# Single substitutions in a nanobody designed against ribosomal protein bL21

Target, large ribosomal subunit protein bL21 of Leptospira interrogans serogroup Icterohaemorrhagiae serovar Lai: MYAIISVGNRQYKVTQDQEFLTEKTGKNAGESFDAKVLLFAESNNKVHIGQPELKTARVSLKVLEDVKGDKIHGYVYKRRKNYQKAWGHRQQLQKVKVVSLSAV

Starting nanobody (VHH, 120 residues): QVQLVESGGGVVQPGRSLRLSCAASGFIGYINFIGWYRQAPGKQRELVASIDDFVDEINYADSVKGRFTISRDNSKNTMYLQMNSLKPEDTAVYYCATVTTYYGQYYPYWGQGTQVTVSS

Predicted complex (target, then binder):
């Protein structure tokens, strides 16, 4: 049993109890929400394909925690003076868990 | 843009064979799922056979195991359904479907269908 879901603008292959990182969902830690389901495989013989969304299936995610991503460093490099300017930016991520998958 | 065109359907007697083809044009990336579905009049569309690279499996519905074989020819971007020992209950419109995920994008495609009629 697996599903292909969309969270934000990204797609994930997910199974029961799987944990993964996504961009911020707009939910706080401890909150649950339903993901947009694109494909749901109940078994190897029953695969439902959405066009693009499959509204008959439900995948519920729980936000576990907010996670800061790795710092992304950039350099401003002036050729003739050969000096560098560095800065940092952290992605705002959330760790989520697949708490249920069901086909209707 | 991918287009799927099925061919090879027709009217046949019970116990005969047909080979369905599904030609894909405009293909981009890797096809993660290939399926043959069928829909009889007044019934829901059902999965008959699949090559599922999401889980690295080839599967068949119980009603067709041992009689039908799914295959693909990547050099021609074509998938096939060999249907042997056809029965009247195999009468349906047969559809090919593909799912491609490419750089995090989801691309489902369906053909328009080909009629298979098994009657005496």
């Amino acid at each position: 049993m697996y599903a292909i879901i969309s969270v934000g603008n990204r797609q994930y292959k997910v199974t029961q109890d799987q944990e993964f990182l996504t961009e911020k969902t707009g939910k706080n830690a401890g909150e649950s929400f339903d993901a947009k389901v694109l494909l749901f495989a109940e078994s190897n013989n029953k695969v439902h394909i959405g066009q693009p969304e499959l509204k008959t299936a439900r995948v519920s995610l729980k936000v576990l925690e907010d996670v800061k991503g790795d710092k992304i460093h950039g350099y401003v490099y002036k050729r003739r003076k050969n000096y560098q300017k560095a800065w940092g930016h952290r992605q705002q991520l959330q760790k989520v868990k697949v708490v249920s998958l069901s086909a209707v | 843009q991918v287009q799927l065109v099925e061919s090879g359907g027709g009217v046949v007697q019970p116990g005969r064979s047909l080979r369905l083809s599904c030609a894909a044009s405009g293909f981009i990336g890797y096809i993660n799922f290939i399926g043959w579905y069928r829909q009889a009049p007044g019934k829901q569309r059902e999965l008959v056979a699949s090559i599922d690279d999401f889980v690295d499996e080839i599967n068949y519905a119980d009603s067709v195991k041992g009689r039908f074989t799914i295959s693909r020819d990547n050099s021609k971007n074509t998938m096939y359904l060999q249907m042997n020992s056809l029965k009247p209950e195999d009468t349906a419109v047969y559809y090919c479907a593909t799912v491609t995920t490419y750089y995090g994008q989801y691309y489902p495609y369906w053909g328009q269908g080909t009629q298979v009629t098994v009657s005496s």

The site lies mostly on target strands and has a hydrophobic center formed by Y2, I4, L38, L39, V47 and I49. The starting binder meets target Y2 with CDR2, target Q11, L38 and L39 with CDR3, and target V47 and I49 mainly with CDR1 and framework residues.

All structures and binding outcomes described here are computed, and none has been measured. Numbering is sequential along each chain and follows no antibody scheme. Each trial makes one change to the reference, the best binder so far, and is compared with it.

## Trial 1: A97I

Binder A97, at the base of CDR3, only grazes target I49. With isoleucine the design ranks worse and has no reliable predicted pose. There is probably too little room beside I49 for a branched side chain.

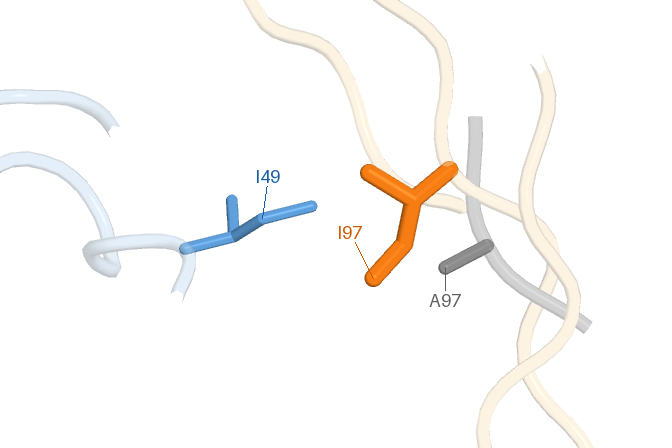
A97I beside target I49, with the old side chain in gray, the new one in orange and the target in blue. Here and below, any dashes link polar atoms that lie close in one sampled model; a bond that most other predictions lack is treated as absent in the text.

## Trial 2: F54N

In CDR2, binder F54 rests against target Y2 and I4, and its backbone hydrogen-bonds to target K13. Asparagine is expected to hurt. The variant cannot be placed with confidence, perhaps because a small polar amide covers this greasy surface poorly.

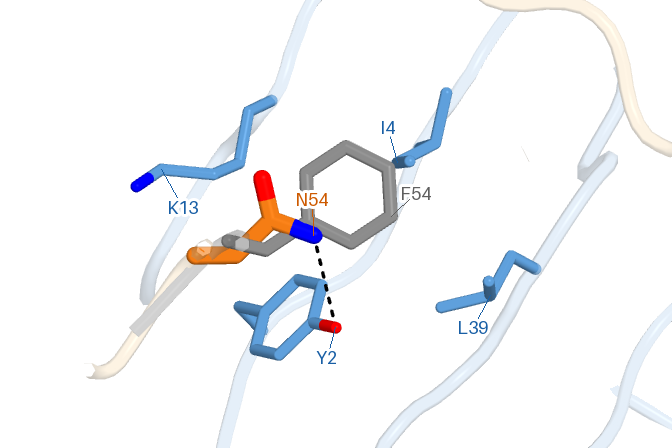
F54N with target Y2, I4, K13 and L39.

## Trial 3: F54L

Leucine replaces the same binder ring over target Y2 and I4. This variant is inferior by the score, again without a dependable pose. In the starting design, hydrophobic character alone seems insufficient at this position.

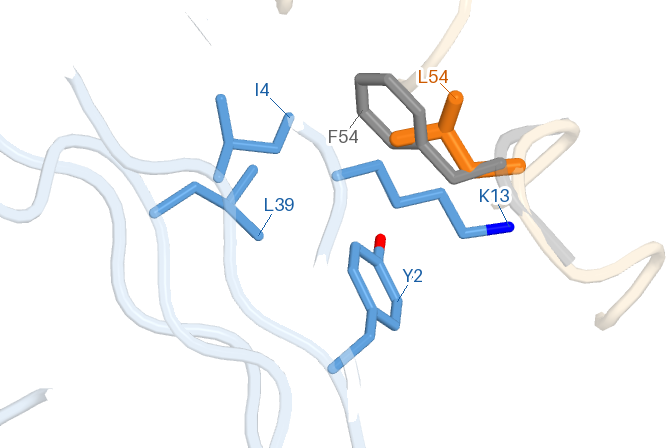
F54L with target Y2, I4, K13 and L39.

## Trial 4: V55L

Binder V55 in CDR2 also touches target Y2. Lengthening it to leucine gives a design that ranks worse. Its placement is uncertain, so crowding against Y2 is only a plausible explanation.

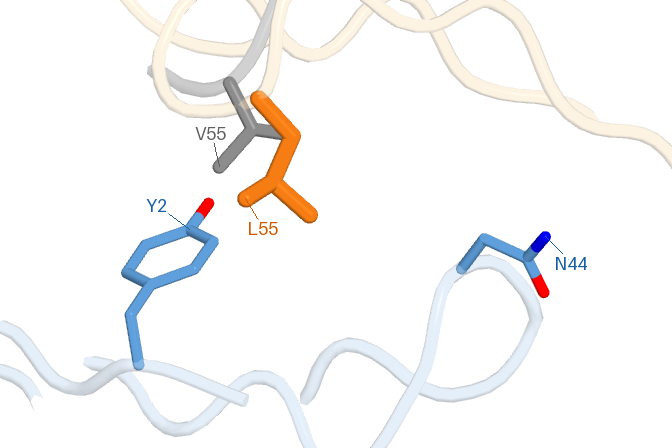
V55L near target Y2 and N44.

## Trial 5: V99L

Binder V99 in CDR3 lies against target L39 and I49. Leucine is expected to help, and V99L enters the reference.

L99 keeps L39 and trades I49 for target I4. Elsewhere, binder F33 gains contact with target L39, binder Q105 hydrogen-bonds to the backbone of target N9, and the backbone of binder Y106 bonds to target Q11. The longer aliphatic chain may bridge I4 and L39 and so seat CDR3 better.

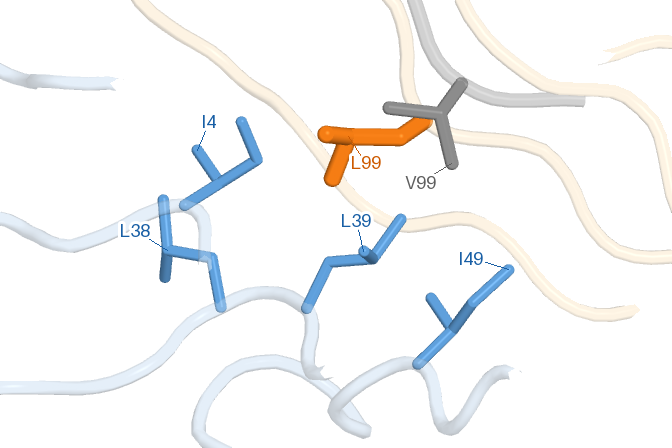
V99L among target I4, L38, L39 and I49.

## Trial 6: P108A

The ring of binder P108 in CDR3 sits on the target loop at G50 and P52. The alanine variant ranks worse. A108 merely brushes these residues and target I49, which suggests that proline supplies useful packing. Its rigidity may also help to shape CDR3.

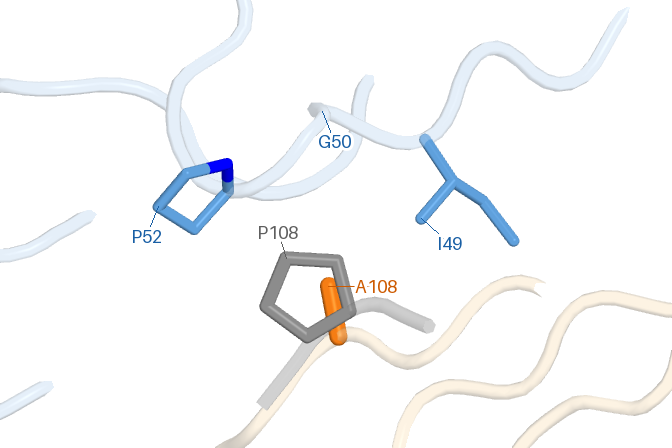
P108A beside target I49, G50 and P52.

## Trial 7: I34V

Binder I34 in CDR1 makes no persistent contact with the target. Shortening it to valine leaves the ranking about the same, and the change is not kept. V34 is likewise out of contact, which probably explains the tolerance.

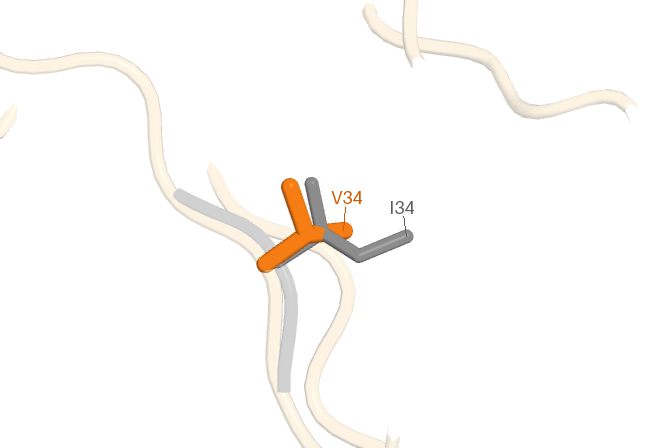
I34V, with no target residue close enough to be drawn.

## Trial 8: I28T

Binder I28, another CDR1 residue without a lasting target partner, becomes the more polar threonine. The two designs are about level by the score, so I28 stays. T28 finds no steady partner either. Binder N59 gains a hydrogen bond to target N45 while binder Q105 loses one to target Q11, shifts that may offset each other.

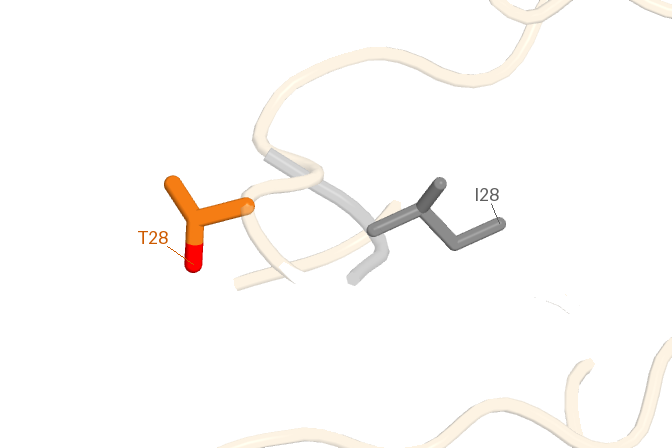
I28T, with the old binder laid onto the new pose and no target residue near enough to be drawn.

## Trial 9: F33V

Binder F33 in CDR1 contacts target L39, V47 and I49. With valine the design ranks far better, and the reference becomes F33V+V99L.

V33 retains L39 and V47 but gives up I49. Binder R45 now hydrogen-bonds to target Q51, while binder L47 and E57 meet target K46 and N45, respectively. Two hydrogen bonds disappear, from the binder F54 backbone to target K13 and from binder Q105 to the target N9 backbone. The bulky ring may have held the surfaces apart, whereas valine preserves hydrophobic contact and lets the framework settle closer.

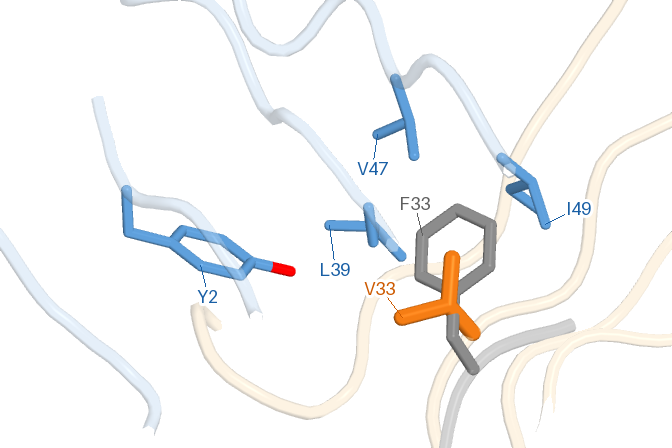
F33V with target Y2, L39, V47 and I49.

## Trial 10: L99Y

Tyrosine replaces binder L99, which spans target I4 and L39. The result is far inferior by the score. Y99 touches more of the target, adding L38 and I49, but binder R45 loses its hydrogen bond to target Q51, and binder A97 and Q105 lose their packing against target I49 and Q11. Since leucine outranks both valine and tyrosine, this position appears to suit an aliphatic chain of intermediate size.

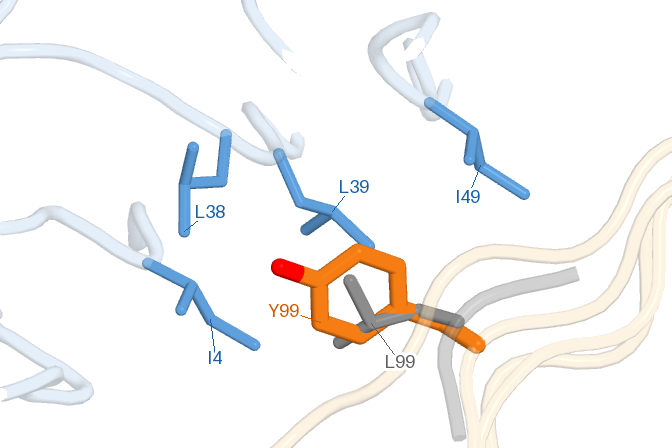
L99Y among target I4, L38, L39 and I49.

## Trial 11: F54L

Binder F54, now lying against target Y2, I4 and K13, again becomes leucine. This time the design ranks about the same, and F54 is retained. L54 covers Y2 and I4 and makes a backbone hydrogen bond to K13. The contrast with trial 3 suggests that the F33V+V99L interface depends less on this ring, although the tolerance cannot be assigned to either change alone.

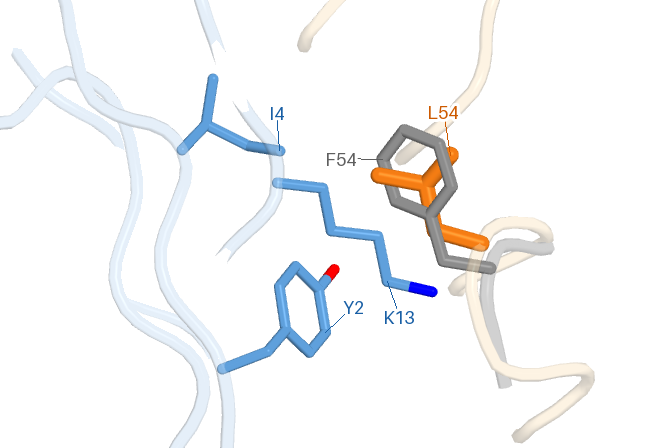
F54L with target Y2, I4 and K13.

## Trial 12: A97M

In the current reference, binder A97 sits directly against target I49. Methionine is expected to hurt greatly, and no trustworthy pose emerges. Both a branched and a flexible larger residue have now fared worse than alanine, which points to a tight space.

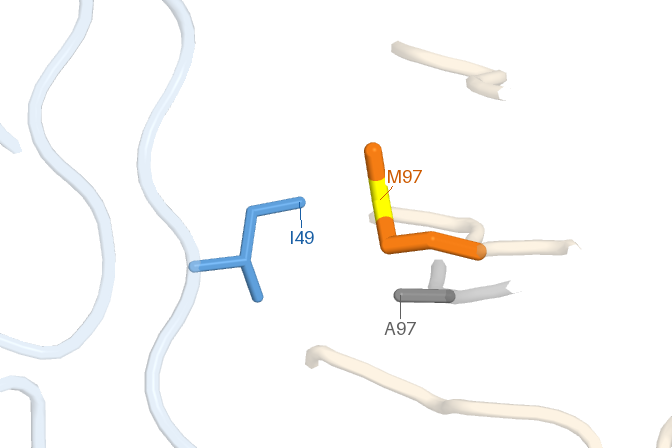
A97M beside target I49.

## Trial 13: N59E

Binder N59 in CDR2 touches target N45, and glutamate introduces a negative charge there. The change is expected to make little difference and is not adopted. E59 keeps the same contact, so this polar edge seems to accept either side chain.

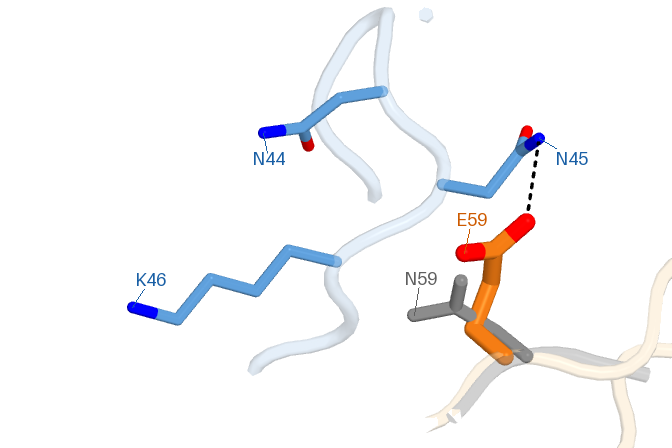
N59E near target N44, N45 and K46.

## Trial 14: D52S

Binder D52 in CDR2 both hydrogen-bonds to target Y2 and lies against it. The serine variant ranks worse. S52 preserves the hydrogen bond but not the packing, and the bond from binder R45 to target Q51 is also lost. A hydrogen bond alone apparently cannot replace the size or charge of aspartate.

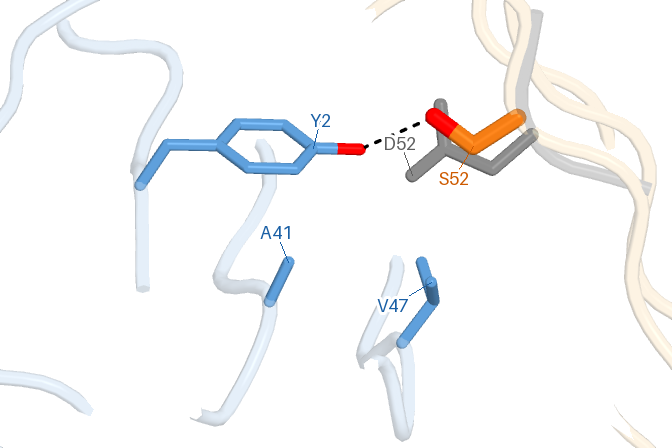
D52S with target Y2, A41 and V47.

## Trial 15: Y106F

Binder Y106 in CDR3 contacts target I4 and Q11, with a backbone hydrogen bond to Q11. Removing its hydroxyl leaves the design roughly equal by the score, and the reference stands. F106 keeps both packing contacts, though not the backbone bond, implying that the hydroxyl contributes little.

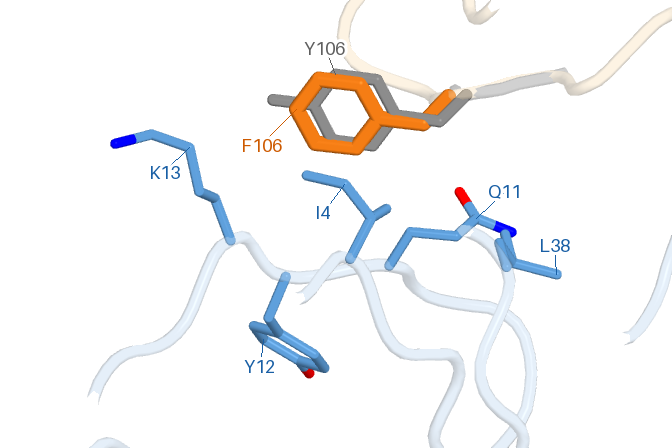
Y106F with target I4, Q11, Y12, K13 and L38.

## Trial 16: F54Y

This change adds a hydroxyl to binder F54, next to target Y2, I4 and K13. The ranking is essentially unchanged, so phenylalanine remains. Y54 holds Y2 and K13 but leaves I4, and binder Q105 no longer packs against target Q11. The retained ring may cover Y2 well enough for these losses to matter little.

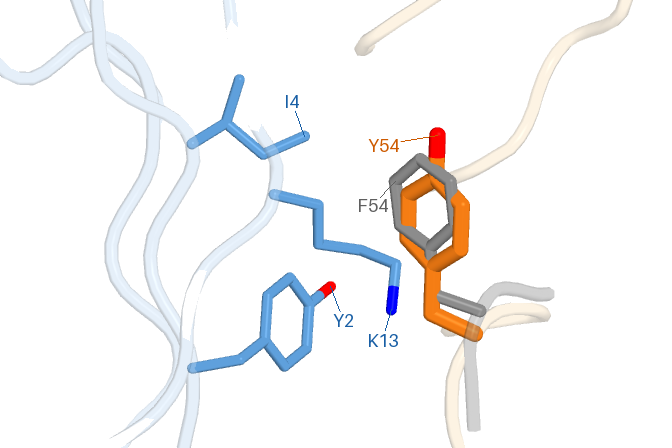
F54Y with target Y2, I4 and K13.

## Trial 17: Y106L

Leucine replaces the ring of binder Y106 against target I4 and Q11. The variant is superior by the score, and Y106L joins the reference.

L106 keeps both contacts and the backbone hydrogen bond to Q11, while binder W110 loses a hydrogen bond to the backbone of target I49. These contacts do not explain the gain. A smaller aliphatic group may simply fit better than either aromatic ring.

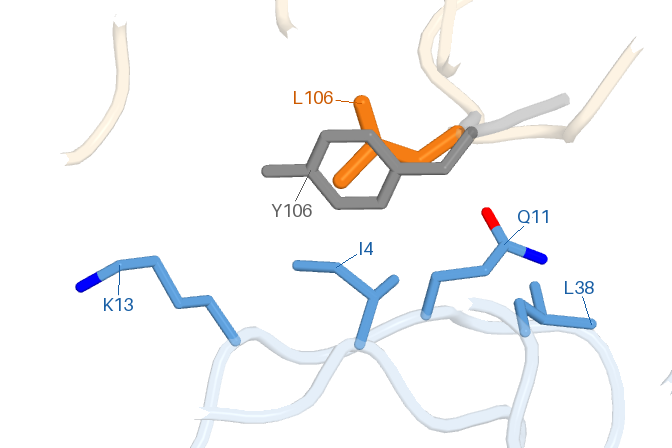
Y106L with target I4, Q11, K13 and L38.

## Trial 18: V55F

Binder V55, still in contact with target Y2, becomes phenylalanine. The design ranks far worse and lacks a well-defined pose. Together with V55L, this suggests that the position has little room for anything larger than valine.

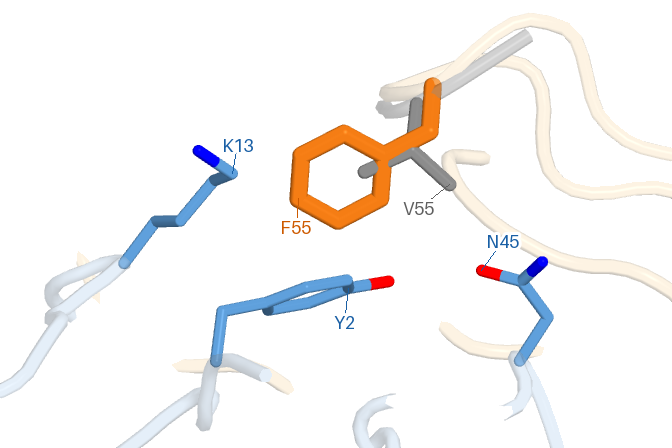
V55F, laid onto the earlier design's pose, with target Y2, K13 and N45.

## Trial 19: F54K

Lysine takes the place of binder F54 against target Y2, I4 and K13. It is expected to hurt severely, and the complex cannot be modelled with confidence. A positive charge is probably unwelcome on a hydrophobic patch beside K13, in keeping with the poor result for polar asparagine.

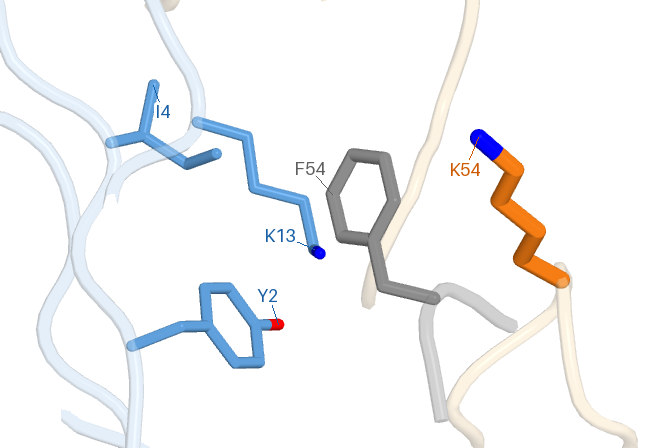
F54K, laid onto the earlier design's pose, with target Y2, I4 and K13.

## Final design: F33V+V99L+Y106L

Sequence of the best design overall: QVQLVESGGGVVQPGRSLRLSCAASGFIGYINVIGWYRQAPGKQRELVASIDDFVDEINYADSVKGRFTISRDNSKNTMYLQMNSLKPEDTAVYYCATLTTYYGQLYPYWGQGTQVTVSS

It ranks far better than the starting nanobody, and its interface is predicted with confidence.

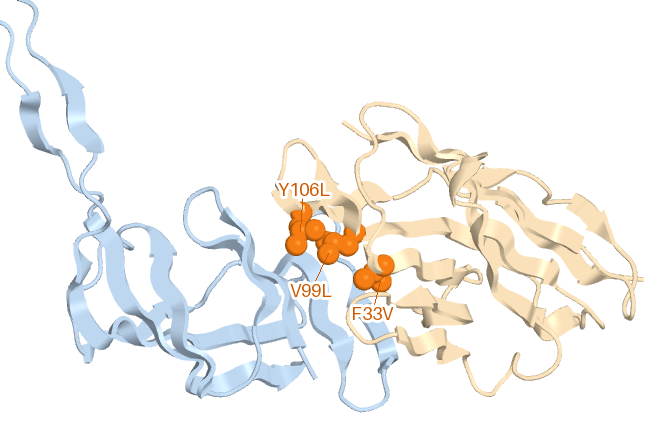
The whole final complex, with the target in pale blue, the binder in pale orange and the side chains of F33V+V99L+Y106L as orange spheres.

## What the predictions favor against bL21

The predictions favor modestly sized aliphatic side chains over the target's hydrophobic center: binder V33 on target L39, L99 across target I4 and L39, and L106 on target I4 and Q11. The aromatic residues tried at these positions all rank lower, even when they touch more of the target.

Around target Y2, they favor aspartate over serine at binder position 52, valine at 55 and a large, mostly nonpolar residue at 54. Phenylalanine serves there throughout, while leucine and tyrosine match it in the F33V+V99L background. Binder A97 suits the space beside target I49, and binder P108 suits the target loop at G50 and P52. Binder framework residues Y37, R45 and W110 add modelled hydrogen bonds to the target's V47 backbone, Q51 and G50 backbone, respectively, although no trial varies them.

The changes to avoid are added bulk at binder positions 55 and 97, polar or charged residues such as asparagine and lysine at 54, tyrosine at 99, and the trimming of D52 or P108. Positions 28, 34 and 59 tolerate the substitutions tried. Overall, predicted binding appears to depend more on matching side-chain size to the available space than on adding contacts.